# Recognizing a charged helical surface on a bacterial HU protein

An arginine projects from a helix of the target, a bacterial DNA-binding protein of the HU family. Around it lie a methionine, lysines and acidic side chains, which together form the site for a designed antibody Fv.

Target sequence: MNKGELTEALADKADLTMKDAREIVSCLFDTDPKTGIISRELIRGKKVQITGFGTFEPRKRKRRKGRNPQTGMVIDIPASKVPAFSAGKALKDRVNKR

Starting antibody: VH: QVQLVQSGAEVKKPGASVKVSCKASGYTSIEDLIHWVRQAPGQGLEWMGETYLATGKPTYNEKFKGKATMTRDTSTSTAYMELSSLRSEDTAVYYCTIDSEKLLAMDYWGQGTLVTVSS VL: DIVMTQTPLSLSVTPGQPASISCRSSQSLLNSLGNTYLEWYLQKPGQSPKLLIYKVSNRFSGVPDRFSGSGSGTDFTLKISRVEAEDVGVYYCFQSTYLPYTFGQGTKLEIK

Here is the predicted structure of the unmutated complex.
Amino acid sequence: MNKGELTEALADKADLTMKDAREIVSCLFDTDPKTGIISRELIRGKKVQITGFGTFEPRKRKRRKGRNPQTGMVIDIPASKVPAFSAGKALKDRVNKR
Amino acid sequence: QVQLVQSGAEVKKPGASVKVSCKASGYTSIEDLIHWVRQAPGQGLEWMGETYLATGKPTYNEKFKGKATMTRDTSTSTAYMELSSLRSEDTAVYYCTIDSEKLLAMDYWGQGTLVTVSS
Amino acid sequence: DIVMTQTPLSLSVTPGQPASISCRSSQSLLNSLGNTYLEWYLQKPGQSPKLLIYKVSNRFSGVPDRFSGSGSGTDFTLKISRVEAEDVGVYYCFQSTYLPYTFGQGTKLEIK
Repeated sequence: MNKGELTEALADKADLTMKDAREIVSCLFDTDPKTGIISRELIRGKKVQITGFGTFEPRKRKRRKGRNPQTGMVIDIPASKVPAFSAGKALKDRVNKR
Repeated sequence: QVQLVQSGAEVKKPGASVKVSCKASGYTSIEDLIHWVRQAPGQGLEWMGETYLATGKPTYNEKFKGKATMTRDTSTSTAYMELSSLRSEDTAVYYCTIDSEKLLAMDYWGQGTLVTVSS
Repeated sequence: DIVMTQTPLSLSVTPGQPASISCRSSQSLLNSLGNTYLEWYLQKPGQSPKLLIYKVSNRFSGVPDRFSGSGSGTDFTLKISRVEAEDVGVYYCFQSTYLPYTFGQGTKLEIK
């Protein structure tokens, strides 16, 4: 299922116009923080927790030393932020039960 | 910029069918809707329906169910509207227009296709 | 179906003067999600319609700031602060809040 199919499924299930469904999906998932709520929270360093389903959160990677695999030379790997999702227990349990 | 180029004018007899094409060029998204809007000579605008490009789902104005069939071909970036059982009242300019995901409004319009139905 | 009623149907304006077009819907255009999809289009003579205003008050890219939209519920207004010669054409309001989507009957703007 891609974004378009998700949007159509939302419209069908919630009895929405395609215009409203597209706006809702955009408001949740657009990567522009002016539009996307989840993206905005992650860029601000905050979480979006949906109890039972899972949590969207930024994770920090610390600055460290590494090796260039082609040259073998020691390099600085700068600190970084990575957006992540971790599934909640209820969702994990449902996926494993059929 | 997005451009919509529609097929040329058509002259048809009552009872015939016509298929109008609307080819998109430039940057478009599969999340966009294509709307069809008609304008009879000297008249206002009338919304006929839409097609969701990502899935091909049509949504019709009830007035045009059974008259209009709206489809799309993603491989050619082309939307189609077929009108069946043409009558003189179907004489109009037919526009296709993009409802972009970003604006949720009809921000790009085709040039229009005149369909004339006369005996 | 939601009826969109425009007033006036015809408007003749001296260049540089303001113009105002009213659009009234037969039902509120505010949906349960808090959205109001009210748009304004201009069809210049011999051309396709072009978007001016979306979601009541947002100007489309490239639309001069002399155009402004306002309103809520059932009553909406398009204002042109100073009419210019290129503003001639037919103005349509359009609702896309509830199916079927509907246009107003149009307002013809002419230069006096």

All structures and binding effects described here are computed, and none is a laboratory measurement. H: and L: mark the antibody's heavy and light chains, and residues without a prefix belong to the target. Numbering is sequential along each chain.

Each candidate is compared with the baseline, the best design so far. Its substitutions are carried forward only if predicted binding improves.

## 1. H:Leu33 and H:Ser100

Bearing phenylalanine in place of H:Leu33 and alanine in place of H:Ser100, the antibody is predicted to bind less strongly. The leucine, in CDR-H1, rests against Met18 and Arg22, while the CDR-H3 serine only grazes Arg22. An aromatic ring may crowd this spot, but the candidate cannot be placed reliably on the target.

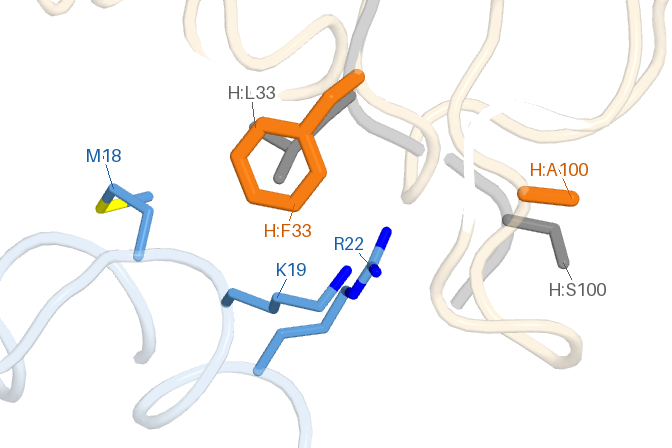
Phenylalanine at H:33 and alanine at H:100 near Met18, Lys19 and Arg22, with old side chains gray, new ones orange and target residues blue. Dashes in these pictures mark polar contacts in a single prediction; the text goes by what most predictions agree on, which may be fewer bonds.

## 2. H:Glu31, H:Asp32 and H:Asp99

With aspartate in place of H:Glu31, serine in place of H:Asp32 and glutamate in place of H:Asp99, predicted binding comes out stronger. H:Asp31 forms a salt bridge with Lys3, which loses its bridge to H:Glu101. H:Glu99 keeps the bridges to Lys19 and Arg22, neighboring H:Ser100 gains a backbone hydrogen bond to Arg22, and H:32 stays peripheral.

The new acid lengths may suit these basic residues better, although some contacts are lost and no substitution can be credited alone. This candidate becomes the baseline.

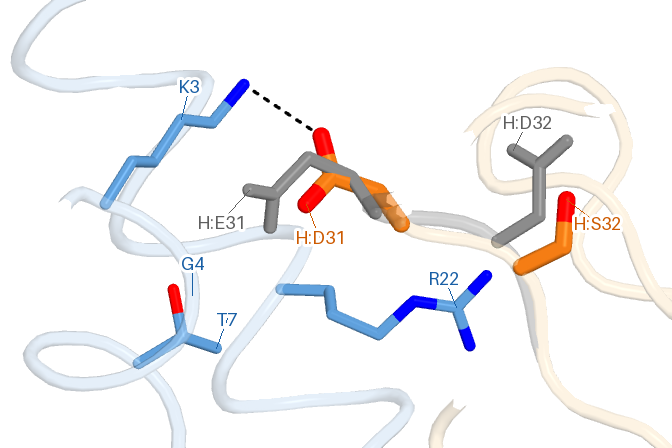
Aspartate at H:31 and serine at H:32, with Lys3, Gly4 and Arg22.

## 3. L:Tyr37 and L:Ser96

Serine in place of L:Tyr37 and glycine in place of L:Ser96, when introduced into the baseline, shift predicted binding favorably. The smaller CDR-L1 residue still touches Lys19 but gives up hydrogen bonds to Asp20 and Glu23. The CDR-L3 glycine loses a bond to Lys19, while H:Tyr52 gains contact with Thr7. These changes, mostly losses, do not readily explain the improvement. Both substitutions join the baseline.

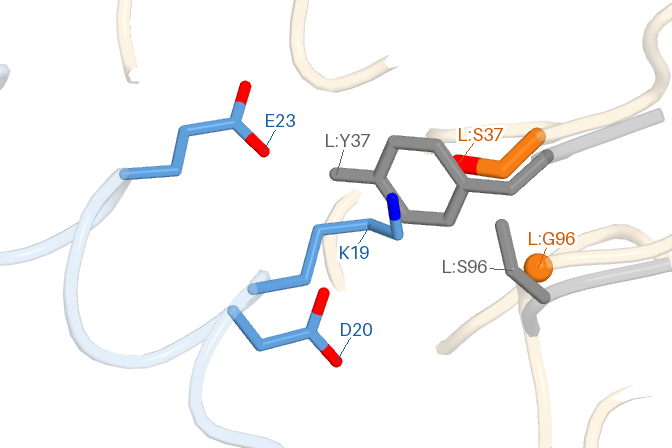
Serine at L:37 and glycine at L:96, with Lys19, Asp20 and Glu23.

## 4. H:Asp31 and L:Asn35

Here tryptophan in place of H:Asp31 and aspartate in place of L:Asn35 are examined. Predicted binding is diminished. Tryptophan lies against Lys3 and Gly4, leaving H:Glu101 to pair with the lysine. In CDR-L1, an amide that hydrogen-bonds to Glu23 becomes a negative charge beside it, so repulsion plausibly contributes.

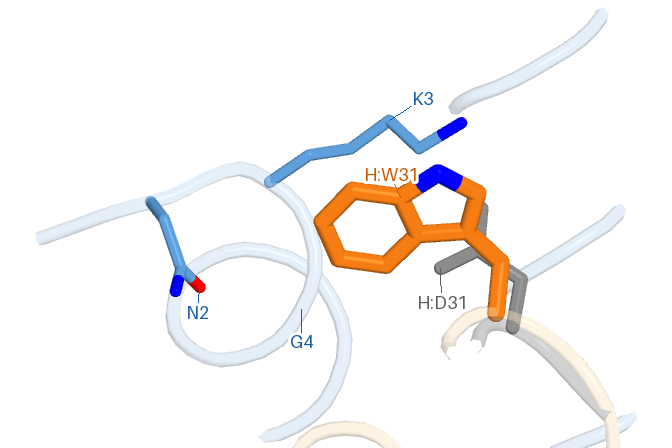
Tryptophan at H:31, with Asn2, Lys3 and Gly4.

## 5. H:Leu33 and H:Tyr52

The candidate with threonine in place of H:Leu33 and phenylalanine in place of H:Tyr52 is predicted to be a worse binder than the baseline. In CDR-H2, phenylalanine preserves the ring's contacts with Gly4, Thr7, Met18 and Arg22. Threonine trades packing against Met18 and Arg22 for a hydrogen bond to the arginine. That bond may not repay the lost nonpolar contact, though the missing tyrosine hydroxyl could also matter.

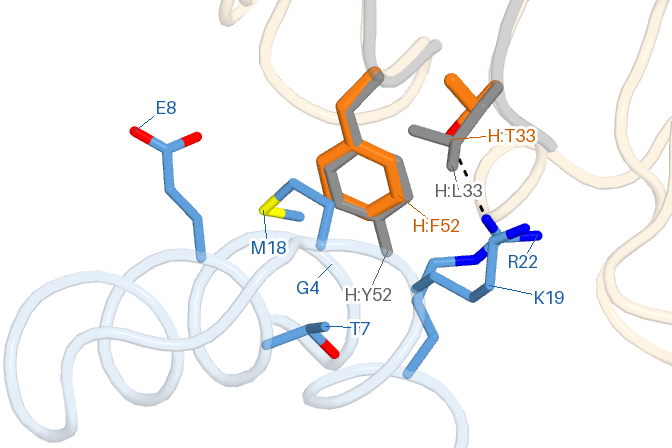
Threonine at H:33 and phenylalanine at H:52, with Gly4, Thr7, Met18 and Arg22.

## 6. H:Leu33 and L:Asn31

Methionine in place of H:Leu33, with valine in place of L:Asn31, is worth a look because it greatly impairs predicted binding. Methionine retains the leucine's partners, but valine cannot reproduce the hydrogen bond to Asp20. L:Leu33 also loses touch with Asp20, and H:Ser100 loses its bond to Arg22. Leaving Asp20 without these partners is a plausible cost.

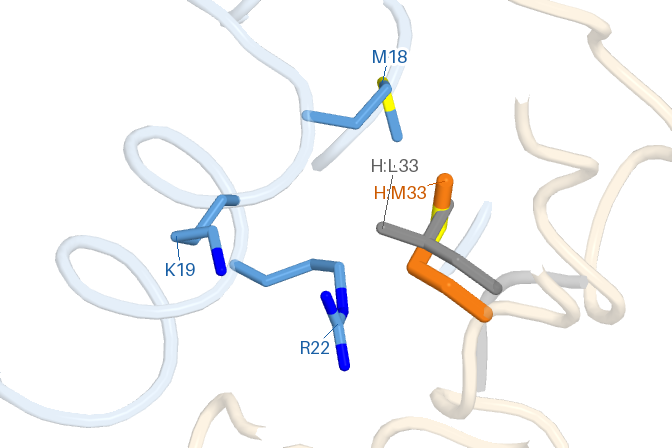
Methionine at H:33, with Met18, Lys19 and Arg22.

## 7. H:Tyr52, H:Leu104 and L:Tyr101

Bearing glycine in place of H:Tyr52, tyrosine in place of H:Leu104 and valine in place of L:Tyr101, the antibody is predicted to bind far less strongly. In the baseline, H:Leu104 of CDR-H3 lies against Lys19 and Glu23, while L:Tyr101 only brushes the target. No dependable structure emerges, but glycine removes a ring that spans two target helices, probably a costly loss.

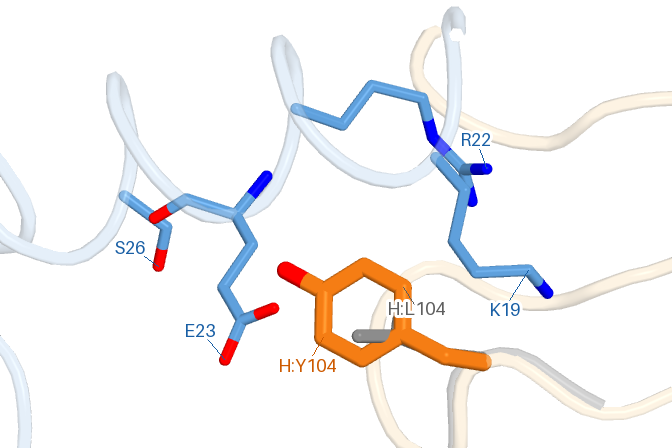
Tyrosine at H:104, overlaid on the baseline pose, with Lys19, Arg22 and Glu23.

## 8. H:Tyr52 and H:Thr55

With threonine in place of H:Tyr52 and histidine in place of H:Thr55, computed binding comes out much weaker. H:Thr55 normally sits against Gly4, Glu5 and Glu8 and hydrogen-bonds to the last. Shrinking one CDR-H2 residue while enlarging the other may spoil the fit to this helix, although the new arrangement is uncertain.

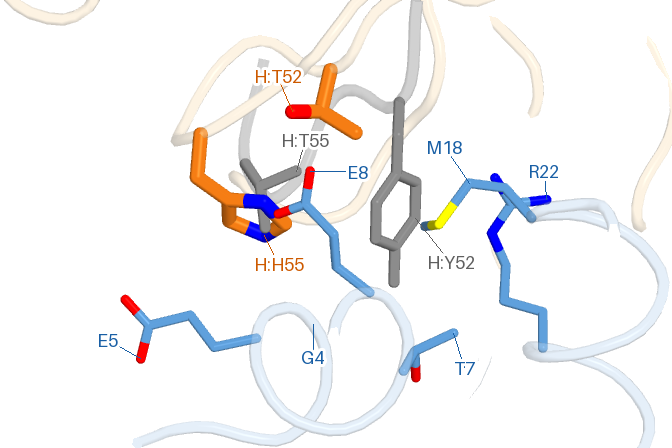
Threonine at H:52 and histidine at H:55, with Gly4, Glu8, Met18 and Arg22.

## 9. H:Asp31, H:Leu104 and L:Leu33

Glutamate in place of H:Asp31, alanine in place of H:Leu104 and glutamine in place of L:Leu33 leave predicted binding about where it was. The Lys3 salt bridge and several Arg22 contacts disappear. Alanine keeps the backbone bond and packing with Lys19 but no longer reaches Glu23. Glutamine still lies against Asp20 and Ile24 and adds a hydrogen bond to Glu23. Gains may offset losses, and the baseline stands.

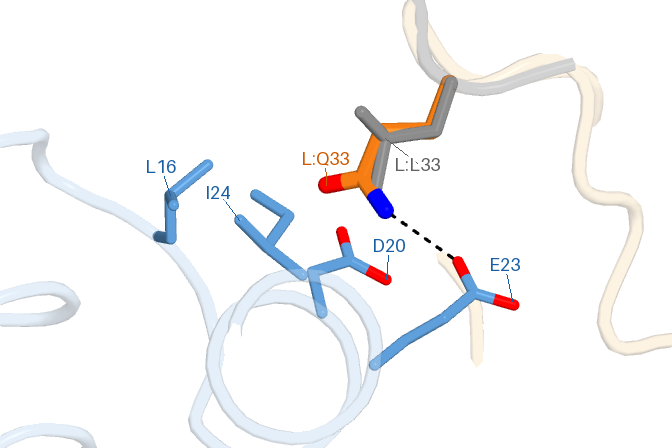
Glutamine at L:33, with Asp20, Glu23 and Ile24.

## 10. H:Glu50, H:Glu99 and L:Gly96

Here isoleucine in place of H:Glu50 is examined with glutamine in place of both H:Glu99 and L:Gly96. Predicted binding is sharply diminished. H:Glu50 and L:Gly96 make only marginal target contact, whereas H:Glu99 pairs with Lys19 and Arg22. Neutralizing that acid is a likely cost, though the modelled complex is too uncertain to confirm it.

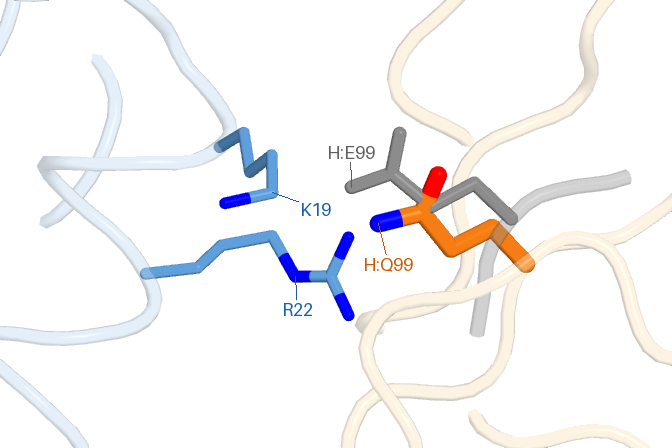
Glutamine at H:99, with Lys19 and Arg22.

## 11. H:Leu104 and L:Asn31

The candidate with lysine in place of H:Leu104 and histidine in place of L:Asn31 is a worse predicted binder. Histidine preserves the hydrogen bond to Asp20. Lysine touches Glu23 without forming a salt bridge and loses both the packing and the backbone bond to Lys19. Contacts around Met18 and Arg22 also rearrange, perhaps because a positive charge sits poorly near Lys19 and Arg22.

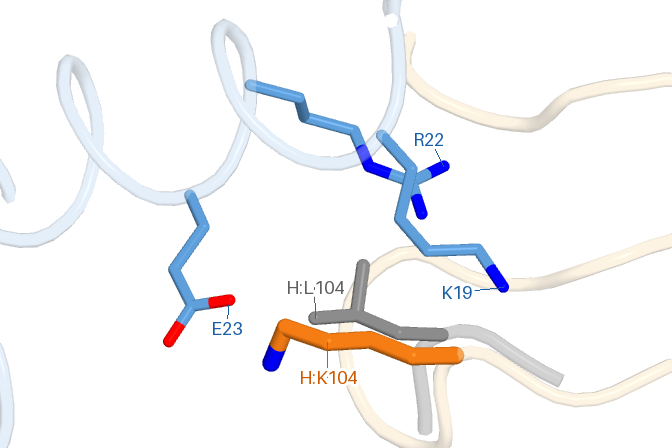
Lysine at H:104, with Lys19, Arg22 and Glu23.

## 12. H:Glu50, H:Thr55 and H:Ser100

Valine in place of H:Glu50, lysine in place of H:Thr55 and tyrosine in place of H:Ser100 merit attention because together they severely impair predicted binding. Lysine might seem suited to Glu5 and Glu8, but two small residues, bonded to Glu8 and Arg22, give way to large ones. Without a trustworthy structure, crowding remains a conjecture.

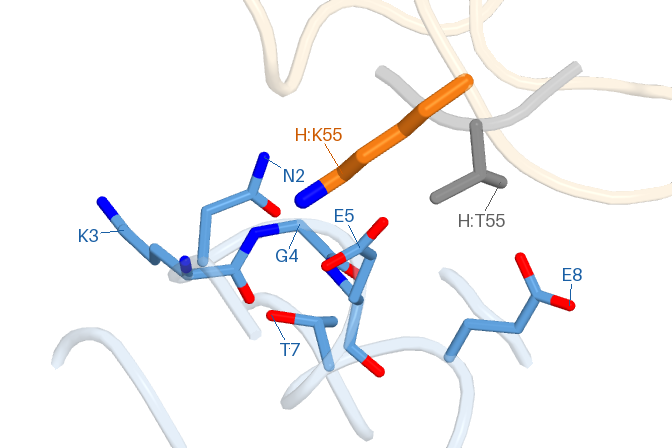
Lysine at H:55, overlaid on the baseline pose, with Gly4, Glu5 and Glu8.

## 13. H:Tyr52, H:Lys57 and L:Leu33

Bearing phenylalanine in place of H:Tyr52 and aspartate in place of both H:Lys57 and L:Leu33, the antibody is expected to bind far less strongly. In the baseline, H:Lys57 pairs with Asp12 and touches Glu8, while L:Leu33 rests on Asp20. Both new acids would face negative charge, which suggests repulsion, although their actual placement is unresolved.

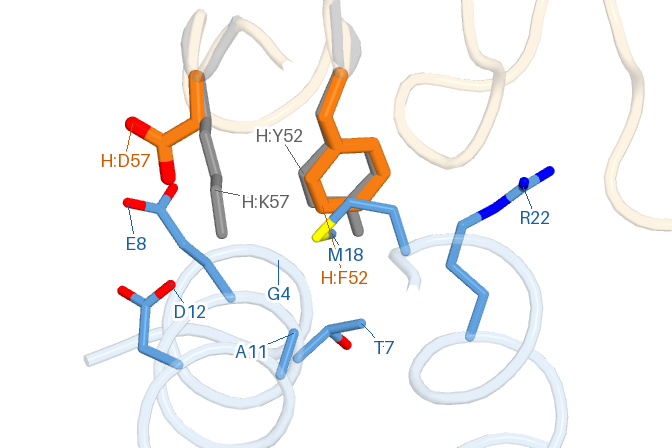
Phenylalanine at H:52 and aspartate at H:57, overlaid on the baseline pose, with Glu8, Asp12 and Met18.

## 14. H:Glu99, H:Leu104 and L:Ser37

With serine in place of H:Glu99, phenylalanine in place of H:Leu104 and tyrosine in place of L:Ser37, predicted binding comes out far weaker. Serine retains the backbone bond to Arg22 but forfeits the salt bridges to Lys19 and Arg22. Phenylalanine adds contact with Arg22, and the restored tyrosine bonds to Glu23. These additions apparently cannot replace the charge pairing, and their bulk may carry its own cost.

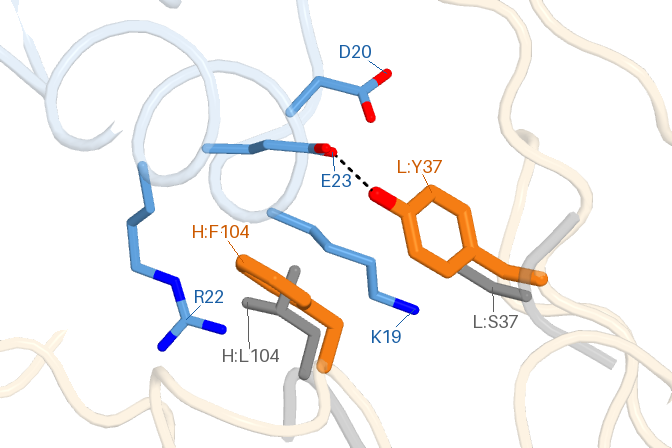
Phenylalanine at H:104 and tyrosine at L:37, with Lys19, Asp20, Arg22 and Glu23.

## 15. H:Glu50, H:Thr55 and L:Asn35

Glycine in place of H:Glu50, serine in place of H:Thr55 and threonine in place of L:Asn35 shift predicted binding very unfavorably. No reliable complex emerges. Serine and threonine could in principle still bond to Glu8 and Glu23, which casts some suspicion on the glycine. H:Glu50 scarcely reaches Met18 but may support the surrounding loops.

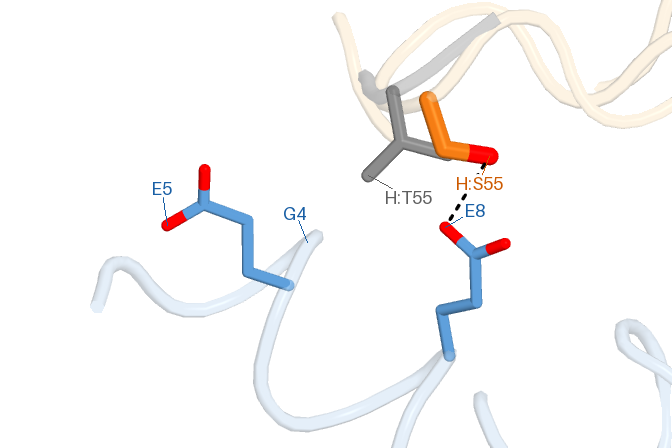
Serine at H:55, with Gly4, Glu5 and Glu8.

## 16. H:Tyr52 and H:Glu101

Here isoleucine in place of H:Tyr52 and aspartate in place of H:Glu101 are examined. Computed binding is greatly diminished. H:Glu101 only skims Arg22 in the baseline, so the broadly engaged tyrosine seems the larger loss. A branched side chain may be a poor stand-in for a flat ring, but the new contacts cannot be assigned.

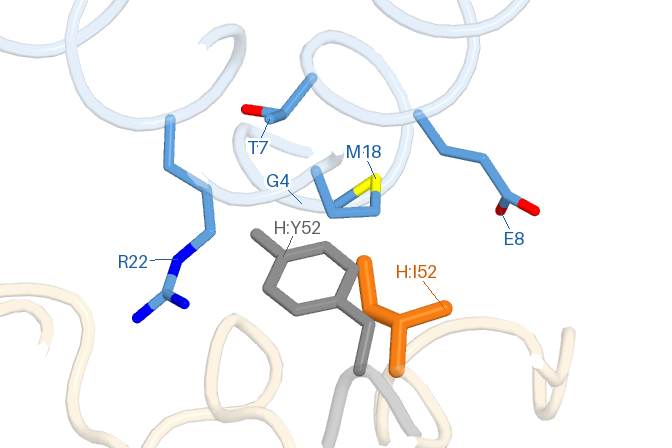
Isoleucine at H:52, with Gly4, Thr7, Met18 and Arg22.

## 17. H:Leu33 and L:Asn35

The candidate with aspartate in place of H:Leu33 and lysine in place of L:Asn35 is predicted to be a far worse binder. Both new residues form salt bridges, aspartate with Arg22 and lysine with Glu23. However, the leucine's packing disappears, as do the backbone bonds of H:Glu99 and H:Ser100 to Arg22. The new pairs may not repay those losses and the cost of stripping water from the charges.

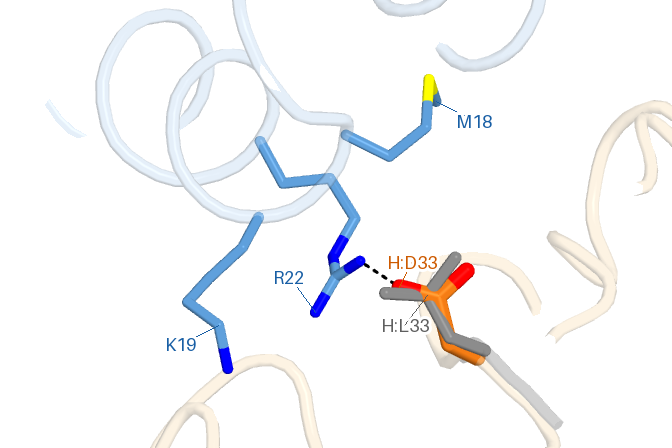
Aspartate at H:33, with Met18, Lys19 and Arg22.

## The resulting design

Candidate 3 is the best overall. It carries H:Asp31, H:Ser32, H:Glu99, L:Ser37 and L:Gly96, and its predicted binding is far better than that of the starting antibody. The interface is modelled with moderate confidence.

Final antibody: VH: QVQLVQSGAEVKKPGASVKVSCKASGYTSIDSLIHWVRQAPGQGLEWMGETYLATGKPTYNEKFKGKATMTRDTSTSTAYMELSSLRSEDTAVYYCTIESEKLLAMDYWGQGTLVTVSS VL: DIVMTQTPLSLSVTPGQPASISCRSSQSLLNSLGNTSLEWYLQKPGQSPKLLIYKVSNRFSGVPDRFSGSGSGTDFTLKISRVEAEDVGVYYCFQGTYLPYTFGQGTKLEIK

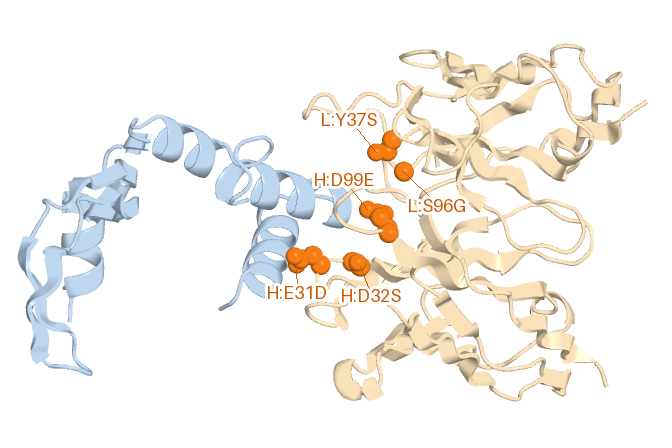
The final complex, with the target pale blue, the antibody pale orange and side chains that differ from the start as orange spheres.

## What the target asks of a binder

Because substitutions always come in groups, preferences at single positions are inferences. The predictions favor acids facing the basic residues: glutamate at H:99 for Lys19 and Arg22, and aspartate at H:31 for Lys3. Backbone hydrogen bonds from H:31, H:99 and H:100 further hold Arg22, while leucine at H:33 and tyrosine at H:52 cover both it and Met18.

Along the acidic flanks, the favored partners are threonine at H:55 for Glu8, lysines at H:57 and L:55 for Asp12 and Glu23, and asparagines at L:31 and L:35 for Asp20 and Glu23. Small residues suit L:37 and L:96 as a pair. Leucines serve at H:104 and L:33, with alanine and glutamine, respectively, tolerated in one combination.

The predictions disfavor combinations that neutralize H:99, replace H:Leu33, H:Tyr52, H:Thr55 or the inconspicuous H:Glu50, put an aromatic or basic residue at H:104, or set acid against acid. They also argue against adding a salt bridge at the expense of existing packing and backbone hydrogen bonds.